# Mutating a minibinder against a Tll0287-like domain

The target was a Tll0287-like domain-containing protein from Bacteroidota, and the sequence used may represent just one domain of it. The binder was a helical miniprotein of 63 residues.

Target sequence: MKRLVMVLFFVALICSCNSKKTLQSYSQLDTTYISRGNAIAKLSFETLSGELQKALQNGGIDSALQYCNLRAYPITDSLSIAHRASIKRVSTKVRNPRNKADELATFMAKGFGIDVSEGTAITPKLVLKDDSVLFFKPIITQPLCLTCHGTPGKEVAFSTDSTIQKLYPRDKAVGYKNNEVRGVWRIAFKVR

Starting binder: QEEEEEEEERRRYNFDEDDDLKEMKRLKKKGKFEEIEELIERMRRAGVPEQMLRNFEIYARLQ

Backbone model:
């Protein structure tokens, strides 16, 4: 026997001298952070995708690849300010080294990968760490993603791969298959 | 004698992050919370780094 998820989570923190464990349950606070995280991830994805699509239309795949290098961070920085949250997209196989997942985010990505492989329902996850609530949501490849993230010489044209190597000489973000966890949204909210 | 104890420990339990995460998820689905705690304790006895143990503890508490 252990305590309820939300109450036990906070009670366990207060009673950190504690010893007994229960797995948590939902509270109204958790529902609020899930809703905020989903809304932020959706808006961020739509904003980034819209700008990527404009770049693709204006200058093809080469322009789209340059967009990711130059423009993605100003957009996520602006959204982070507007929503009072730290908004990051992180991965274990990165195109830009700045997006490297830490150990916890890597662990979450593995958990989502198991869900995908087993056909289990995929739900965002919340982690209370220090004075923050961390929202994790997987980034799962779709067929269009493979044009730049698939296998060189198959989904990724040689000219595209050449551009990738010029712009991202330490790129590791190729070789993905469709419906694969490529990374996670990591959205941090300070608890006040 | 010390080598025998270390070899016996390796034979009985061999930590693998992916396999143990799958087992954790299976135990969570079945509500077997005492077995989750036992699994984490086995990881600790096997010398798994503290940060990795903390990740498993965090994951055990997820919905």
């Amino acid at each position: 026997m252990k305590r309820l998820v939300m109450v036990l989570f906070f009670v366990a923190l207060i009673c950190s001298c504690n010893s007994k464990k229960t797995l948590q349950s939902y509270s109204q606070l958790d529902t609020t952070y899930i809703s905020r995280g989903n809304a932020i991830a959706k808006l961020s994805f739509e904003t980034l995708s819209g700008e990527l699509q404009k770049a693709l239309q204006n200058g093809g795949i080469d322009s789209a690849l340059q967009y990711c290098n130059l423009r993605a961070y100003p957009i996520t920085d602006s959204l982070s300010i507007a929503h009072r949250a730290s908004i990051k997209r992180v991965s274990t196989k990165v195109r830009n080294p700045r997006n490297k997942a830490d150990e916890l985010a890597t662990f979450m990505a593995k958990g989502f990968g198991i869900d995908v492989s087993e056909g289990t329902a995929i739900t965002p996850k919340l982690v209370l760490k220090d004075d923050s609530v961390l929202f994790f949501k997987p980034i799962i490849t779709q067929p269009l993603c493979l044009t730049c993230h698939g296998t060189p010489g198959k989904e990724v044209a040689f000219s595209t791969d050449s551009t990738i190597q010029k712009l991202y000489p330490r790129d590791k973000a190729v070789g993905y298959k469709n419906n694969e966890v490529r990374g996670v949204w990591r959205i941090a909210f300070k608890v006040r | 004698q010390e080598e025998e104890e270390e070899e016996e420990e390796r034979r009985r339990y061999n930590f693998d992050e992916d396999d143990d995460l799958k087992e954790m998820k299976r135990l969570k689905k079945k509500g077997k919370f005492e077995e989750i705690e036992e699994l984490i304790e086995r990881m600790r006895r096997a010398g798994v780094p503290e940060q990795m143990l903390r990740n498993f503890e965090i994951y055990a508490r997820l919905q």

The site centred on a target helix bearing hydrophobic residues (Leu104, Phe107, Met108, Ile114) and charged ones (Glu103, Lys110, Asp115, Glu118), next to a strand containing Lys125 and Val127. The binder faced it with its second and fourth helices. All structures and outcomes here came from a prediction model, and real binding may differ.

## Trial 1: Glu17→Lys/Glu37→Val

Binder Glu17, in helix 2, lay against target Phe107 and formed a salt bridge with Lys110. Binder Glu37, in helix 3, had no lasting contact with the target.

Predicted affinity was much lower, and the starting sequence remained the working design. Neither new residue held a contact, and the binder shifted, bringing its Phe15 against target Phe107 and Lys110. Reversing the charge beside Lys110 was a plausible cause, although Val37 may have contributed.

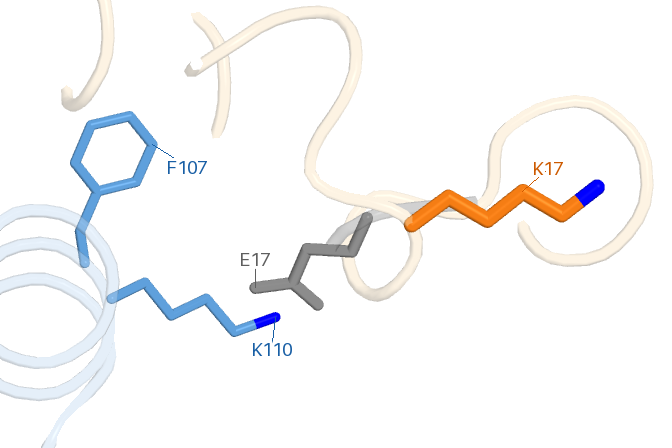
Glu17→Lys near target Phe107 and Lys110, with the old side chain gray, the new one orange and target residues blue. Throughout, dashed lines are the polar contacts of just the one model drawn; the discussion ignores those that don't recur across predictions.

## Trial 2: Lys22→Glu

Binder Lys22, in helix 2, rested against target Ile114.

This mutation lowered predicted affinity sharply and was dropped. The model could not place the binder with confidence, so no new contacts could be read. Glutamate may have been disfavored near the acidic Asp115 and Glu118 of the target.

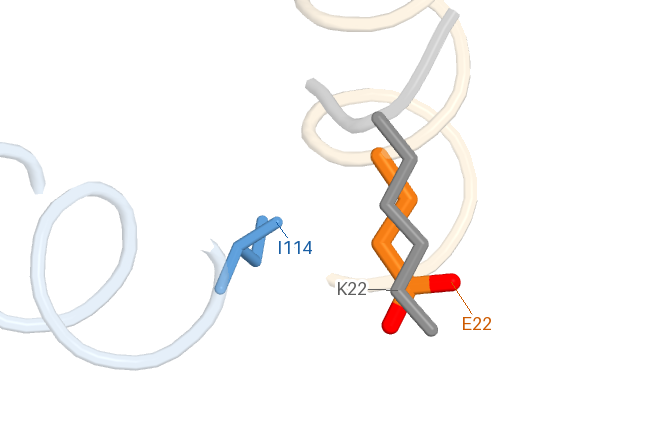
Lys22→Glu with target Ile114.

## Trial 3: Asp18→Glu/Lys25→Asn

Both positions were in helix 2. Binder Asp18 formed a salt bridge with target Lys110, while binder Lys25 touched target Ile114 and paired with Asp115.

The pair was discarded, as predicted affinity was far lower. Binder Glu18 only grazed target Ile114, and binder Asn25 merely brushed Ile114, Asp115, Glu118 and Thr120. The lost salt bridges probably outweighed a new contact between binder Tyr59 and target Lys125, but each mutation's share was unclear.

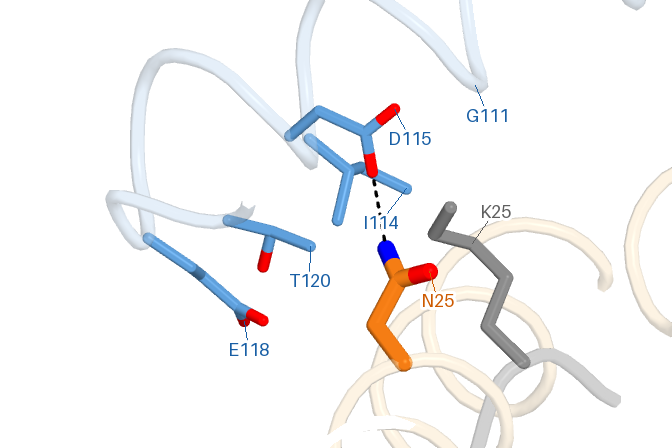
Lys25→Asn with target Gly111, Ile114, Asp115, Glu118 and Thr120.

## Trial 4: Arg45→Lys/Tyr59→Glu

Binder Arg45, in helix 3, made no consistent target contact. Binder Tyr59, in helix 4, covered target Phe107, Met108 and Gly111.

Predicted affinity was higher, and both mutations entered the working design. Lys45 stayed off the interface, and Glu59 touched only target Phe107. Binder Lys25 gained contact with target Gly111, while binder Ile58 left target Leu104. Removing the bulky ring may have let helix 2 settle closer, though the contacts did not clearly explain the gain and neither mutation was tested alone.

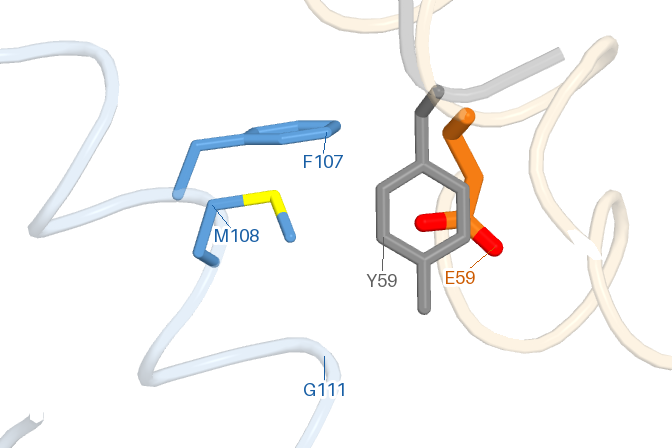
Tyr59→Glu with target Phe107, Met108 and Gly111.

## Trial 5: Lys29→Arg/Asn55→Leu

Binder Lys29, in helix 2, had a salt bridge to target Glu118 and a hydrogen bond to Thr120. Binder Asn55, in helix 4, touched target Phe107.

The two were carried forward with higher predicted affinity. Arg29 preserved the salt bridge and leaned on target Thr120. Leu55 reached target Glu103, Leu104 and Phe107, while binder Met52 lost contact with Phe107. Leucine plausibly suited this largely nonpolar patch better than an amide, although arginine may also have helped.

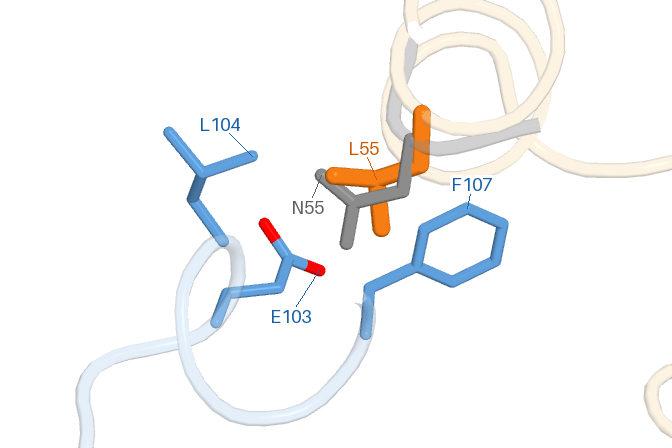
Asn55→Leu with target Glu103, Leu104 and Phe107.

## Trial 6: Leu55→Met/Glu59→His

In helix 4, binder Leu55 lay across target Glu103, Leu104 and Phe107, and binder Glu59 also met Phe107.

Predicted affinity came out lower, so the working design stood. Both replacements kept the same partners, and binder Met52 regained target Phe107. The contacts therefore did not explain the decline. Methionine's flexibility or the loss of the negative charge might have mattered.

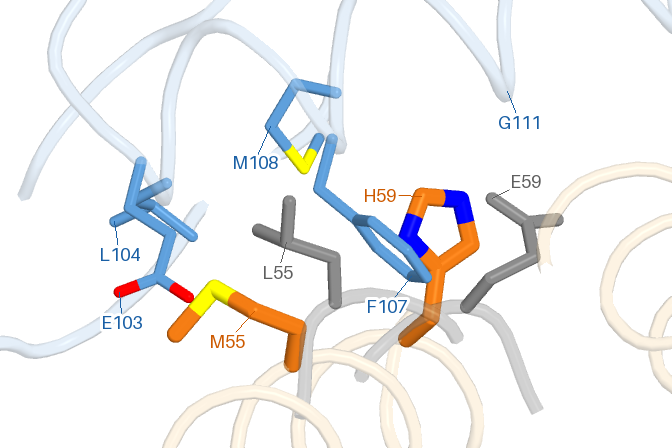
Leu55→Met/Glu59→His with target Glu103, Leu104, Phe107, Met108 and Gly111.

## Trial 7: Arg29→Tyr/Arg61→Trp

Binder Arg29 paired with target Glu118 and touched Thr120. Binder Arg61, at the end of helix 4, lay against Tyr26 in a target loop.

With much lower predicted affinity, this variant was set aside. Neither aromatic residue found a stable partner. Binder Lys28 came close to the like-charged target Lys125, while binder Glu17 and Glu59 lost their packing against target Lys110 and Phe107, respectively. The missing salt bridge and the new repulsion probably both counted.

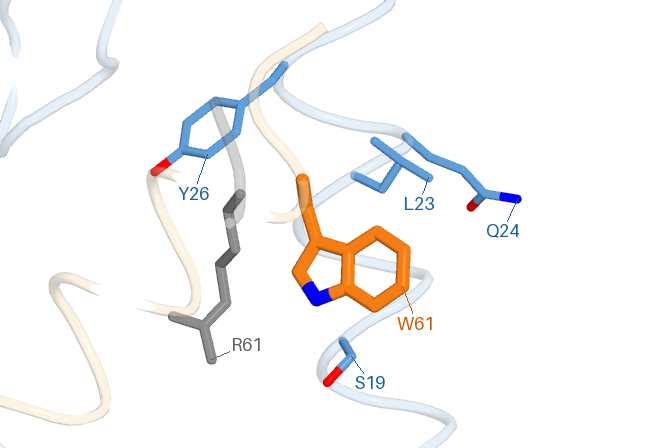
Arg61→Trp with target Ser19, Leu23, Gln24 and Tyr26.

## Trial 8: Gln63→Pro

Binder Gln63, the C-terminal residue, touched target Ser27 and made a backbone hydrogen bond to Lys125.

Proline gave higher predicted affinity and joined the working design. It retained the hydrogen bond and nestled against target Gln28 and Lys125. The binder shifted, with its Ile58 reaching target Gln24 and Ser25 and its Leu62 reaching Gln28. The rigid ring may have held the tail in a shape that fitted this target loop.

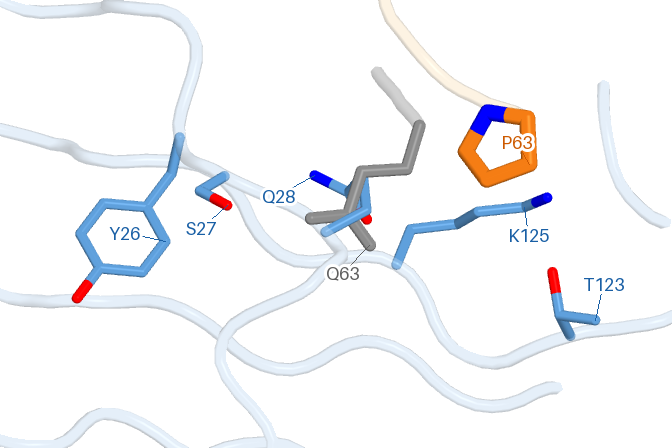
Gln63→Pro with target Tyr26, Ser27, Gln28, Thr123 and Lys125.

## Trial 9: Phe56→Leu

Binder Phe56, in helix 4, sat against the ring of target Phe107.

Predicted affinity was far lower, and phenylalanine stayed. No reliable bound arrangement emerged. Since leucine is also hydrophobic, the result suggested that the ring's size or shape mattered, either for meeting Phe107 or for supporting the binder's own fold.

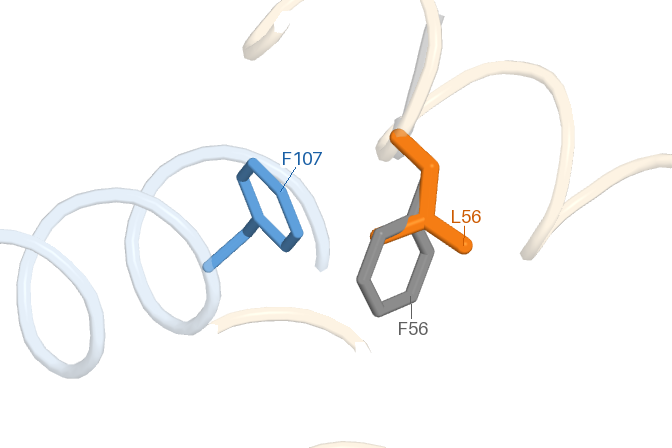
Phe56→Leu with target Phe107.

## Trial 10: Leu62→Met/Pro63→Leu

In the binder's tail, Leu62 touched target Gln28, Met108 and Lys125. Binder Pro63 met Gln28 and Lys125 and hydrogen-bonded to the latter through the backbone.

These mutations led to lower predicted affinity and were not kept. Met62 exchanged target Gln28 for Val127, and Leu63 touched only Ser27, without the hydrogen bond. Binder Arg61 gained target Tyr26, but binder Ile58 lost Gln24 and Ser25. A looser tail may have undone the fit along the loop.

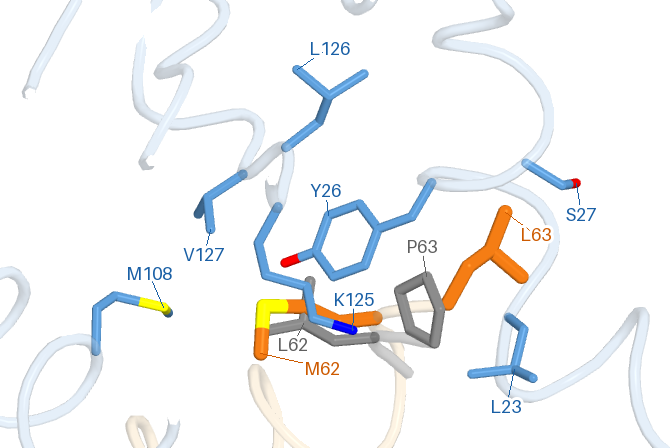
Leu62→Met/Pro63→Leu, with the old binder laid onto the new pose, beside target Leu23, Tyr26, Ser27, Met108, Lys125, Leu126 and Val127.

## Trial 11: Gln51→Glu

Binder Gln51, in helix 4, touched target Glu103 and hydrogen-bonded to it.

Predicted affinity was essentially unchanged, and the working design kept glutamine. Glu51 placed a like charge near target Glu103 in place of the hydrogen bond. The tolerance suggested a peripheral contact, perhaps screened by water.

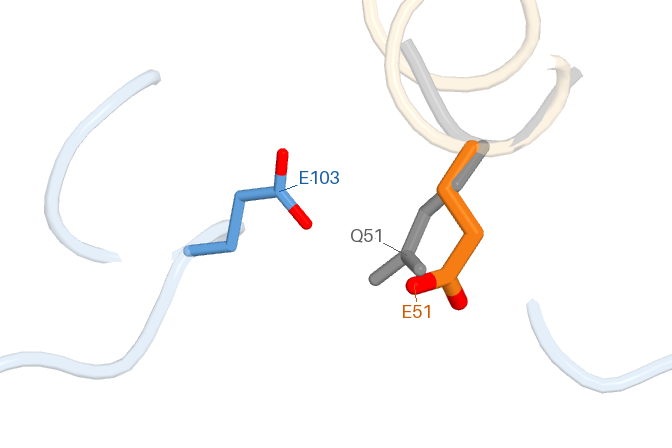
Gln51→Glu with target Glu103.

## Trial 12: Glu17→Val/Glu59→Phe

Binder Glu17 and Glu59 both touched target Phe107, and Glu17 also formed a salt bridge with Lys110.

The result was much lower predicted affinity, and both glutamates stayed. Val17 touched target Phe107 and Lys110 but could not pair charges, and Phe59 covered Phe107 and Gly111. Binder Lys25, Arg29 and Gln51 lost their packing against target Gly111, Thr120 and Glu103, respectively. Both the lost salt bridge and crowding by a ring at position 59 were plausible causes, consistent with trials 1 and 4.

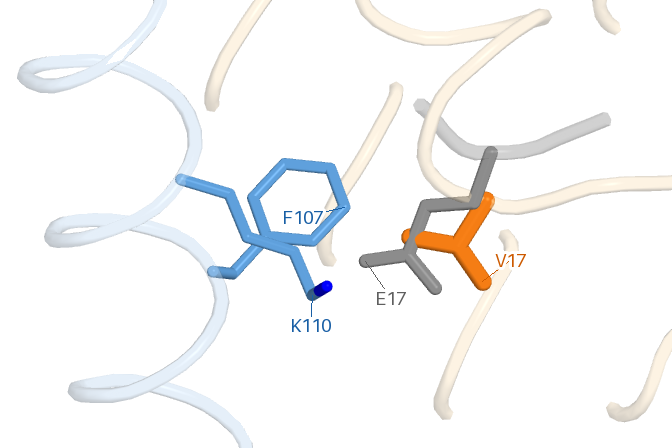
Glu17→Val with target Phe107 and Lys110.

## Trial 13: Phe56→Val/Arg61→Gln

Binder Phe56 lay against target Phe107, and binder Arg61 now rested on target Ser25.

Predicted affinity was again far lower, leaving the working design as it was. Val56 still touched Phe107, and Gln61 added a hydrogen bond to Ser25. However, the binder moved, and its Lys25, Gln51 and Ile58 lost packing against target Gly111, Glu103 and Val127, respectively. Given trial 9, shrinking Phe56 was a likely cause, though Gln61 could not be excluded.

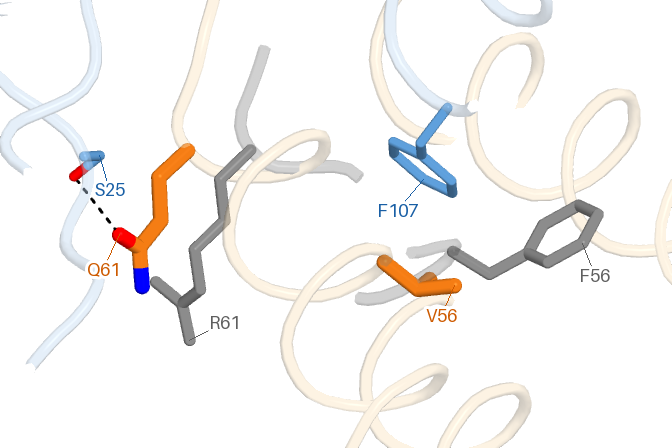
Phe56→Val/Arg61→Gln with target Ser25 and Phe107.

## Trial 14: Arg29→Lys/Pro63→His

Binder Arg29 engaged target Glu118 and Thr120, while binder Pro63 sat against target Gln28 and Lys125.

This combination was not adopted, because predicted affinity was lower. Lys29 kept the salt bridge and added a hydrogen bond to Thr120. His63 retained only the backbone hydrogen bond to Lys125, and binder Ile58 and Leu62 lost the loop contacts gained in trial 8. That pattern pointed toward the loss of proline, although the mutations were not separated.

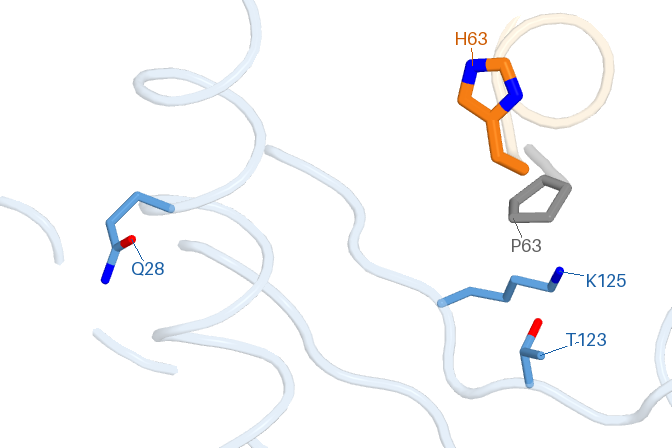
Pro63→His with target Gln28, Thr123 and Lys125.

## Trial 15: Arg61→Tyr

Binder Arg61 touched Ser25 in the target loop.

Tyrosine made predicted affinity much lower, so arginine was retained. Tyr61 held no lasting contact, binder Ile58 lost target Gln24 and Ser25, and binder Leu62 lost Gln28. As in trial 7, binder Lys28 approached target Lys125. A bulky ring here apparently disturbed the fit against the loop.

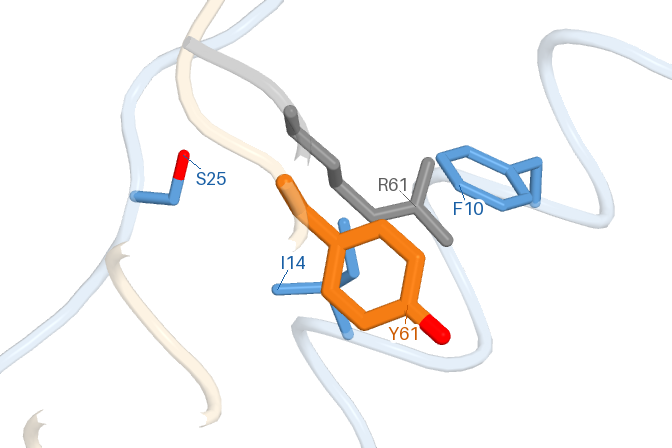
Arg61→Tyr with target Phe10, Ile14 and Ser25.

## The resulting design

The best design was the one from trial 8, carrying Lys29→Arg/Arg45→Lys/Asn55→Leu/Tyr59→Glu/Gln63→Pro. Its predicted affinity was much higher than that of the starting binder, and its interface was modelled with confidence.

Final binder: QEEEEEEEERRRYNFDEDDDLKEMKRLKRKGKFEEIEELIERMRKAGVPEQMLRLFEIEARLP

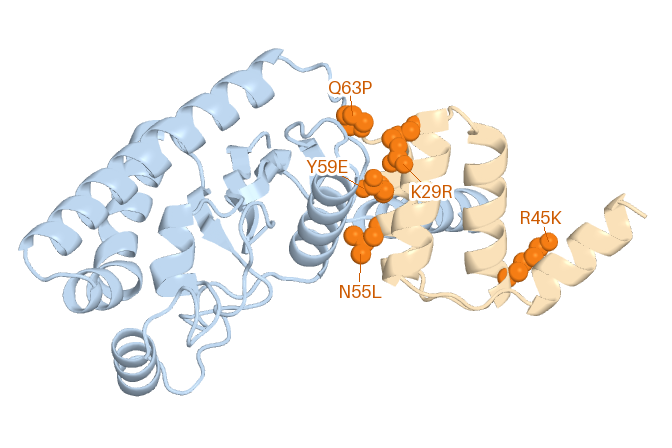
The final complex, with the target pale blue, the binder pale orange and side chains that differ from the start as orange spheres.

## What this target wanted from a binder

The predictions favored hydrophobic cover for target Phe107, supplied by binder Leu21, Leu55 and Phe56. The aromatic ring at position 56 appeared especially important, whereas designs with glutamate at 59 fared better than those with a ring there.

Along helix 2, they favored complementary charges: binder Glu17 and Asp18 facing target Lys110, Lys25 facing Asp115, and a basic residue at 29 facing Glu118. Binder Lys22, against target Ile114, was also worth keeping.

At the C-terminal end, they favored binder Ile58, Leu62 and Pro63 against the target's Gln24–Gln28 loop and the strand around Lys125, with arginine at 61. Binder position 51 accepted either glutamine or glutamate.

The changes to avoid, according to the predictions, were reversing or removing charges on the binding face of helix 2, shrinking Phe56, placing an aromatic residue at 61 and replacing the terminal proline. Several of these preferences rested on paired mutations, leaving the evidence firmest for binder positions 22, 56, 61 and 63, which were each changed alone.